The binder covers a largely helical surface near the C-terminal end of an ASCH/PUA domain-containing protein from Clostridia, where aliphatic and aromatic side chains lie among charged ones. The binder is a miniprotein of 87 residues. Every structure and effect described here comes from predicting and scoring the interface, not from measurement.

Target sequence: MKLHELKILPEYYEKVISGEKSFEVRKDDRQFSIGDLIRLKEFDKDFTGRDYLVKIIYKLNGGNYGLEKGYCILSIKPHIEGMDKEKTIRDFLKQAIKEQEKELCMYLSGQYTKGESYEKEIIDECIHDVRLLESYL

Starting binder: MTPEEQREIRALIAEIDPEELGIDEQLAFFKFFFTPSSPLLKEIRALRESGEPDFDELKELFEFFREVQRATTLIGPYIIKDVLGPR

The predicted pose of the binder on its target:
């Protein structure tokens, strides 16, 4: 089982994490095999800091159905790492919660000359929810 | 995010039963809506910082963001309970 790291544009990144896009069309230049992992790294001029781990569950080789030889279509599904599952999920949740709280707090501290009371109210509620979720960890 | 996309996401949220979702679906939903680079919060910030923000649109996006965040708090505890166990 290999881990491949591939760049993905933000538009397609969003569709993969939503489940709308369950495939990747790639040049077959990395010896992709069924069972291998892909870390899809969101990239728009620079890496955004987001990535998403998927598993290859099927591979269609090029040379058929209009797909150029030397390319492949990889069927993918989200991957939760095996024996380290609990630690990986806990670390992900801790980091995601911490960073979301930071982002919400930075929004409130931003310079909005026409601050609206509903914005502050909604963001404060979201911060409360994030902190409540953190308390379960 | 378009009004059509918002309607689709609202429909998905209304059908969520966390007890019937598998862990992969729970994590995918959580990852989609509750990540460090939330696309909704980014969109809200971009609209607010535009030269001529549409404040009615901004308010609608904020209320949609609240709905999505609330749905995430439904899923999060189930991930913690079903996968991580009590702490």
């Amino acid at each position: 089982m290999k881990l491949h790291e591939l760049k993905i544009l933000p538009e397609y990144y969003e569709k993969v994490i939503s489940g709308e896009k369950s495939f990747e069309v790639r040049k077959d230049d990395r010896q992709f095999s069924i069972g291998d992992l892909i870390r899809l790294k969101e990239f728009d001029k620079d890496f955004t800091g987001r990535d998403y781990l998927v598993k290859i569950i099927y591979k269609l080789n090029g040379g058929n159905y209009g797909l150029e030889k030397g390319y492949c279509i990889l069927s993918i599904k989200p991957h939760i790492e095996g024996m380290d599952k609990e630690k990986t999920i806990r670390d992900f949740l801790k980091q995601a919660i911490k960073e979301q709280e930071k982002e919400l707090c930075m929004y409130l501290s931003g310079q909005y000359t026409k601050g609206e009371s509903y914005e502050k109210e909604i963001i404060d509620e979201c911060i409360h929810d994030v902190r409540l979720l953190e308390s379960y960890l | 995010m378009t009004p059509e996309e918002q309607r689709e996401i609202r429909a998905l949220i209304a059908e969520i039963d966390p007890e019937e979702l598998g862990i992969d679906e729970q994590l995918a939903f959580f990852k989609f809506f509750f990540t460090p680079s939330s696309p909704l919060l980014k969109e809200i910030r971009a609209l607010r910082e535009s030269g001529e923000p549409d404040f009615d649109e901004l308010k609608e996006l904020f209320e949609f963001f609240r709905e999505v965040q609330r749905a995430t708090t439904l899923i999060g505890p189930y991930i913690i309970k079903d996968v991580l166990g009590p702490r």

## Step 1

The starting design cannot be placed reliably on the target, so its contacts are unknown. Does mutating the binder with F30V+S37K+L84W help?

The variant scores below the start and is dropped. Its placement is also uncertain, so contacts cannot explain why.

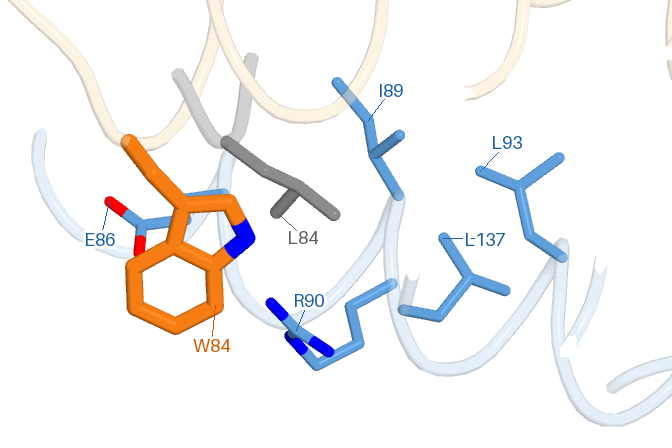
L84W near target E86, I89, R90, L93 and L137, with the old side chain gray, the new one orange and target residues blue. Only one of the repeated predictions is pictured each time, with dashes for its possible hydrogen bonds; only those that persist from model to model count as bonds in the text.

## Step 2

What does F30Y+P36D+E63H do to the starting design?

The score is about the same, and the start remains the current lead. There is still no trustworthy pose.

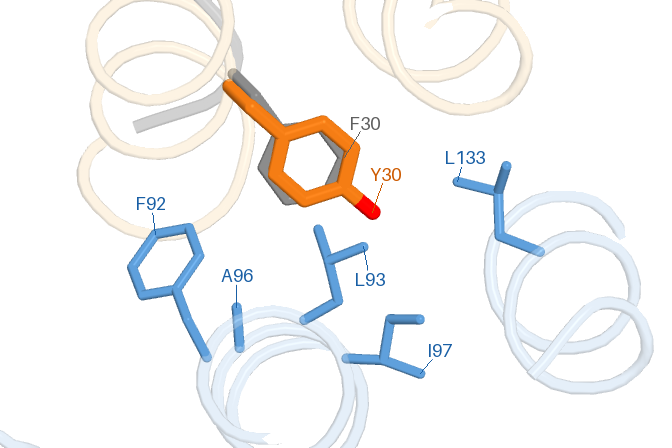
F30Y with target F92, L93, A96, I97 and L133.

## Step 3

How does T35I+L41R+F55W, spanning the binder's second and third helices, fare?

It is predicted to be harmful and is discarded. Without a dependable pose, the cause is unknown.

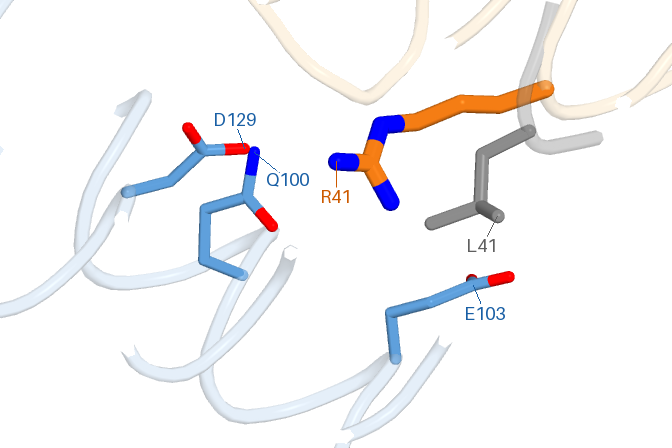
L41R, overlaid on the variant's pose, with target Q100, E103 and D129.

## Step 4

Does Q69Y, trading an amide for an aromatic ring in the third helix, matter?

The score hardly moves and the pose stays unresolved, so glutamine is retained.

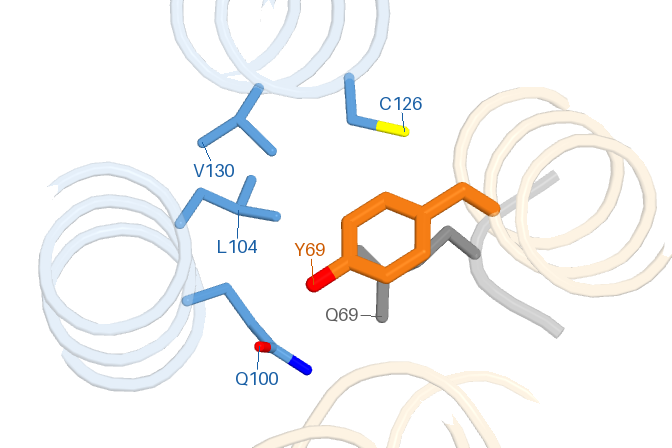
Q69Y with target Q100, L104, C126 and V130.

## Step 5

What happens when V83A shortens a side chain late in the third helix?

The result is a better predicted binder and becomes the current lead. It has a credible pose, with A83 against target I89. Alanine may allow a closer approach, and it suits helices better than valine does.

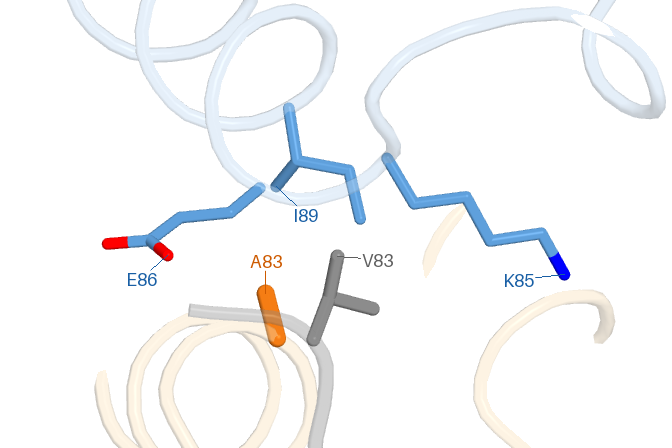
V83A with target K85, E86 and I89.

## Step 6

Binder K31 rests against target F92. Does K31Y give that ring a better partner?

The variant is inferior by the score and is dropped. The pose becomes uncertain again. Perhaps a rigid ring cannot fit where flexible lysine does, though no contacts confirm this.

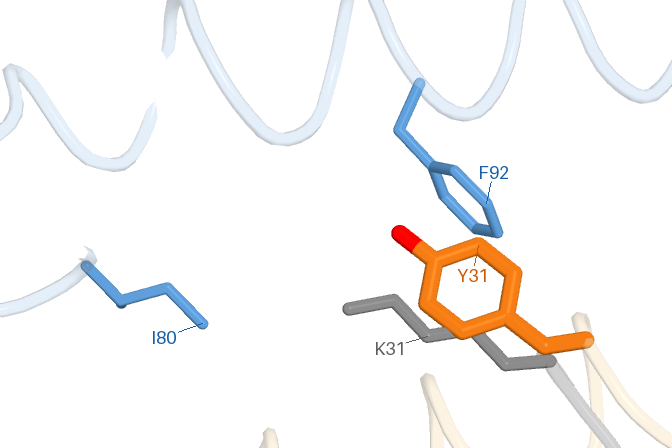
K31Y, overlaid on the earlier pose, with target I80 and F92.

## Step 7

Binder R48 forms a salt bridge with target E119, binder F55 grazes target Y118, and binder F62 sits among target Y107, Y118, E119, I122 and I123. What does R48K+F55Q+F62H do?

It scores above the current lead, and all three mutations are kept. K48 preserves the bridge and hydrogen-bonds to target Q111, while Q55 stays peripheral. H62 hydrogen-bonds to target Y107, and binder F65 reaches target I123. Histidine plausibly suits this partly polar site, but its contribution is not isolated.

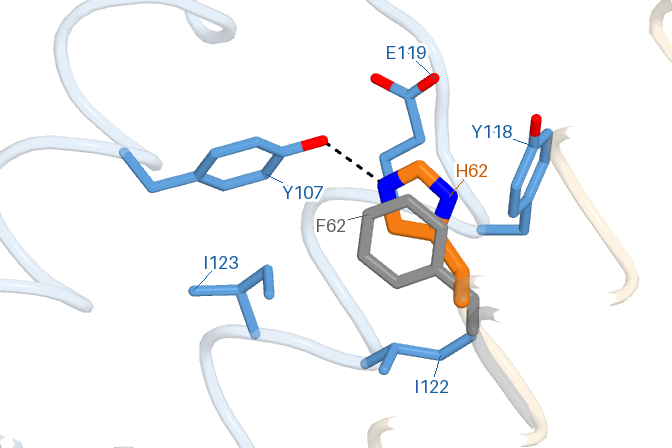
F62H with target Y107, Y118, E119, I122 and I123.

## Step 8

Binder P77 lies within the third helix, touching target L133 and Y136. Is P77I an improvement?

It is predicted to be helpful and is carried forward. I77 meets target L132 and Y136, and binder F30, H62 and I80 gain contacts with target A96, I122 and L93, respectively, although binder K48 leaves target Q111. Removing proline probably regularizes the helix and lets it settle along the target.

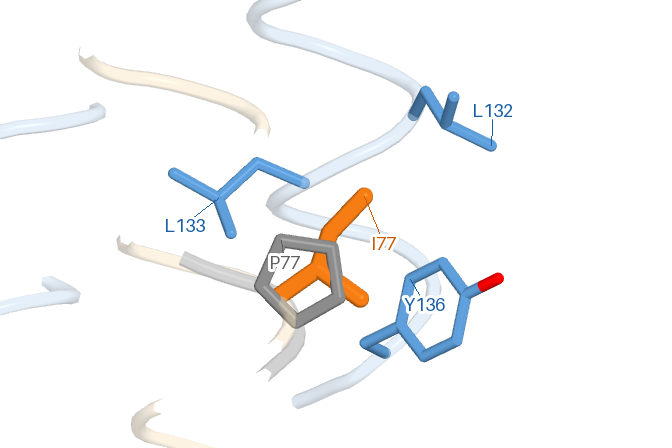
P77I, overlaid on the variant's pose, with target L132, L133 and Y136.

## Step 9

Binder L84 leans on target E86 and R90. Does the larger side chain of L84F pay off?

It is predicted to be harmless but no better, and is not adopted. F84 adds contact with target I89 and a backbone hydrogen bond to target R39. Binder R87, however, nears the like-charged target R90, and binder S38 loses its hydrogen bond to target E103, possibly cancelling the gains.

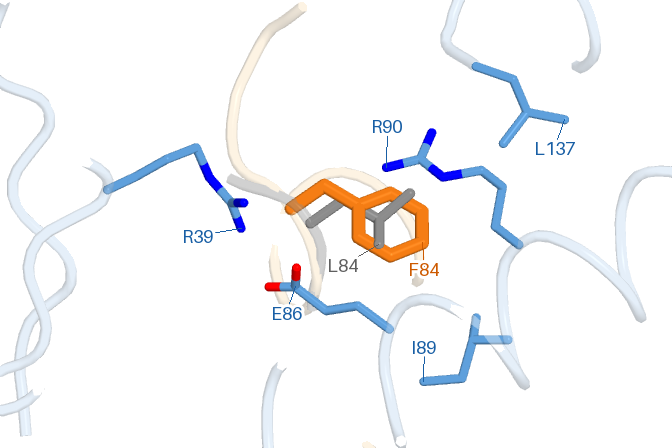
L84F, overlaid on the variant's pose, with target R39, E86, I89 and R90.

## Step 10

Binder K48 pairs with target E119 and touches target Y112, binder L58 skims target Y118 and E119, and binder L84 contacts target E86 and R90. What follows from K48M+L58I+L84K?

This is a far poorer predicted binder, and it is rejected. M48 lies against target Y107 and Q111 but cannot form the salt bridge, and I58 remains marginal. K84 pairs with target E86 yet sits close to target R90. The lost bridge and new repulsion may both contribute.

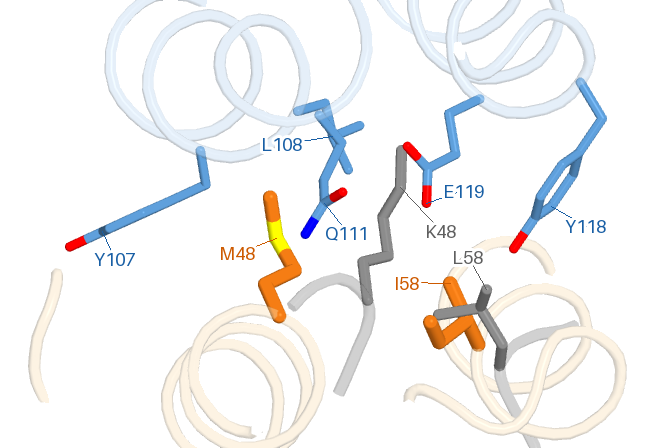
K48M+L58I, overlaid on the variant's pose, with target Y107, Q111, Y118 and E119.

## Step 11

Binder I44 touches target Y107, binder K59 holds target Y118 through packing and a backbone hydrogen bond, and binder L84 still meets target E86 and R90. How does I44M+K59R+L84F compare?

Superior by the score, it becomes the current lead. M44 and R59 keep the same partners, and F84 adds target I89. Binder L41 gains target L104, while binder H62 packs against target Y107 and I123. Since L84F alone makes little difference, closer packing around target Y107 is a plausible cause, though the mutations may act together.

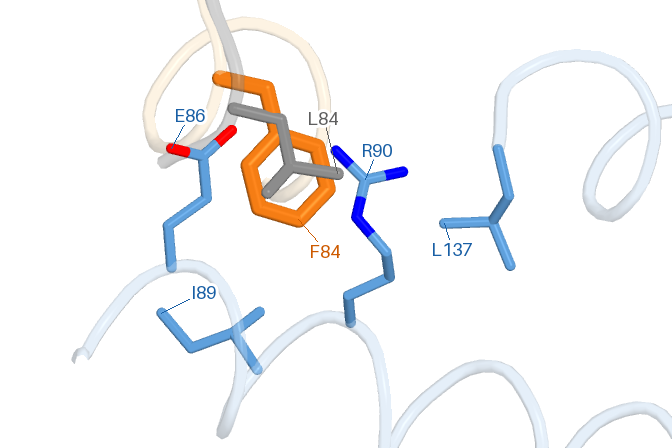
L84F with target E86, I89, R90 and L137.

## Step 12

Binder R45 hydrogen-bonds to the target M106 backbone and touches target Y107, and binder E63 brushes target I122. Binder Q69 hydrogen-bonds to target Q100 and contacts target C126. What is the effect of R45E+E63D+Q69Y?

The variant scores below the current lead and is set aside. D63 hydrogen-bonds to target Y118, and Y69 spreads over target Q100, L104, C126 and V130. But the hydrogen bonds from binder positions 45, 59 and 69 vanish, as does the binder K48 salt bridge. Those losses seem to outweigh the added packing.

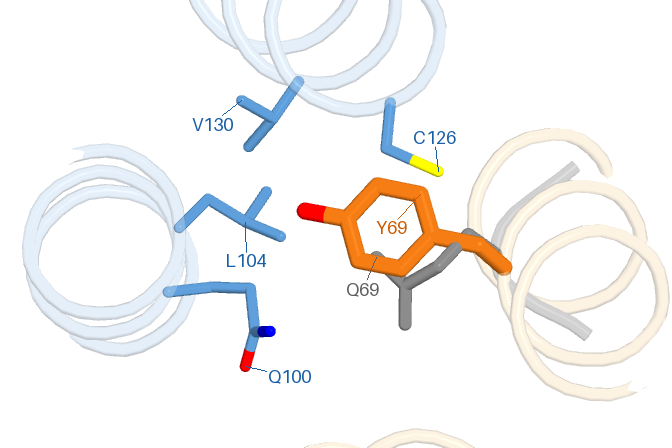
Q69Y with target Q100, L104, C126 and V130.

## Step 13

Binder R66 touches target I122 and forms a salt bridge with target E125, while binder R59 and Q69 hydrogen-bond to target Y118 and Q100. Does the more hydrophobic R59Y+R66L+Q69L suit this surface?

It is predicted to be harmful, so the current lead stands. Y59 contacts target Y118 and I122, and both leucines reach target C126, but the bridge and those hydrogen bonds are gone. Covering target Q100 and E125 without polar partners is probably costly.

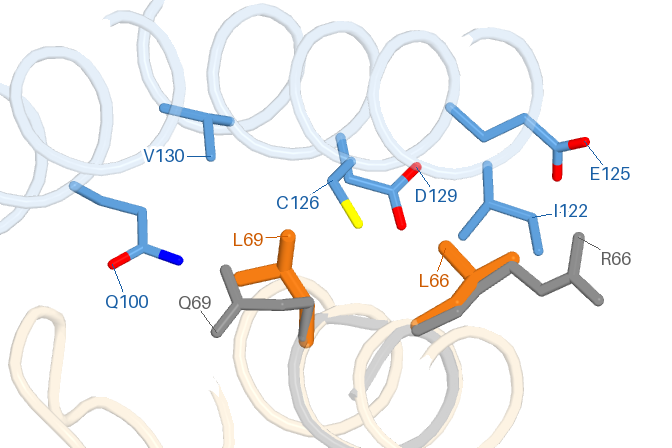
R66L+Q69L with target Q100, I122, E125, C126 and V130.

## Step 14

Binder K31 touches target F92, binder H62 nestles among target Y107, Y118, E119, I122 and I123, and binder Q69 bonds to target Q100. What comes of K31A+H62A+Q69E?

A poorer predicted binder results, and it is not kept. A31 scarcely reaches target F92, A62 retains only target E119 and I122, and E69 loses the hydrogen bond. The binder K48 salt bridge also disappears. Lost packing and lost polar contacts are both likely causes, with no single mutation clearly to blame.

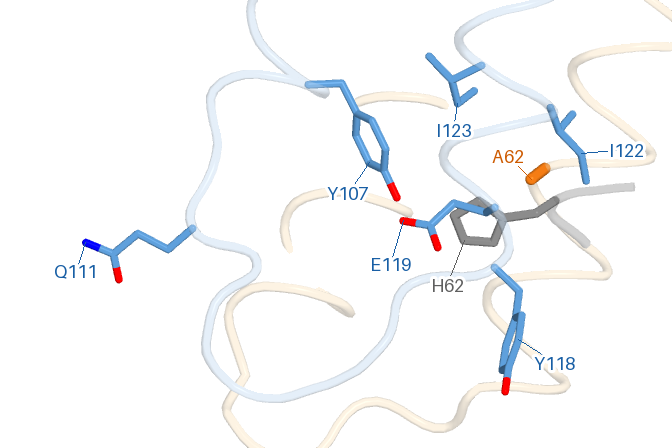
H62A with target Y107, Y118, E119, I122 and I123.

## Step 15

Binder I23 sits against target I89. Does moving its branch point with I23L matter?

The variant scores about level with the current lead, which stays. L23 touches the same residue, suggesting that either aliphatic shape serves. A new salt bridge from binder D24 to target K85 accompanies some lost packing elsewhere.

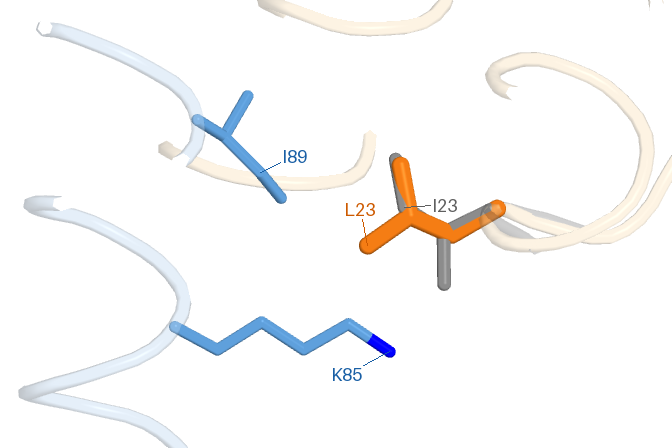
I23L, overlaid on the variant's pose, with target K85 and I89.

## Step 16

Binder K81 only grazes target Y136. What does K81L bring?

It is predicted to be neutral and is not carried forward. L81 does lie against target Y136, so extra packing here appears to count for little.

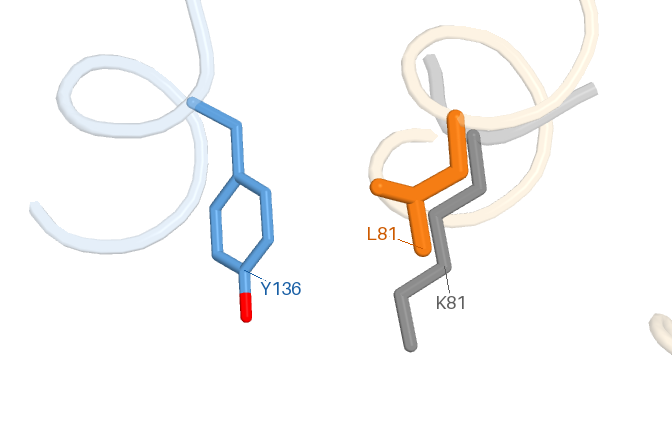
K81L with target Y136.

## Step 17

Binder I80 contacts target L93, Y136 and L137. How does the design respond to I80A?

The mutation is predicted to be harmless, though the current lead keeps isoleucine. A80 makes only glancing contact with those residues, while binder T73 and I77 gain target V130 and L132, which may compensate.

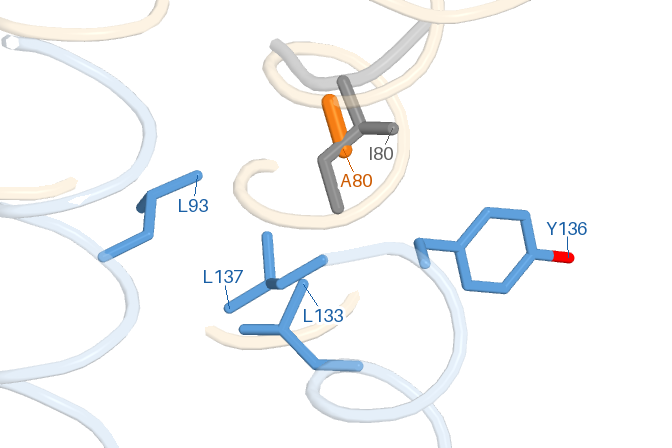
I80A with target L93, L133, Y136 and L137.

## The resulting design

The best design carries I44M+R48K+F55Q+K59R+F62H+P77I+V83A+L84F. It scores far above the start and has a confidently predicted interface.

Final binder: MTPEEQREIRALIAEIDPEELGIDEQLAFFKFFFTPSSPLLKEMRALKESGEPDQDELRELHEFFREVQRATTLIGIYIIKDAFGPR

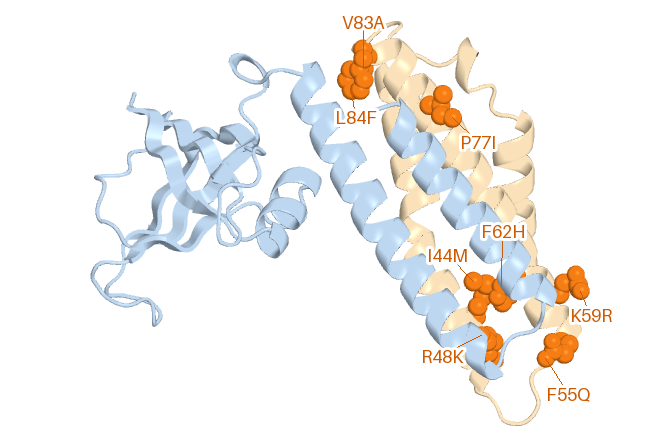
The final complex, with the target pale blue, the binder pale orange and side chains that differ from the start as orange spheres.

The predictions favor two binder helices that combine hydrophobic packing with well-placed polar groups. Binder I23, L27, F30, F34, A83 and F84 cover the target patch around I89, F92, L93 and A96, while binder L41 and M44 meet target Y107. The clearest gains, each tested alone, come from a small alanine at binder position 83 and isoleucine instead of proline at 77.

The favored polar pairings, binder first, are H62 with Y107, Q69 with Q100, R45 with the M106 backbone, K48 with E119, R66 with E125, and R70 with E125 and D129. They suggest hydrogen-bonding side chains at binder positions 45, 62 and 69 and positive charges facing the target's acids, although the evidence comes from combined mutations and modelled contacts.

The predictions disfavor tyrosine at binder position 31 and combinations that strip away those polar pairings, even when packing is added, particularly the one that also puts lysine at binder position 84 beside target R90. Leucine at binder position 23 or 81 and alanine at 80 are tolerated, without predicted gain.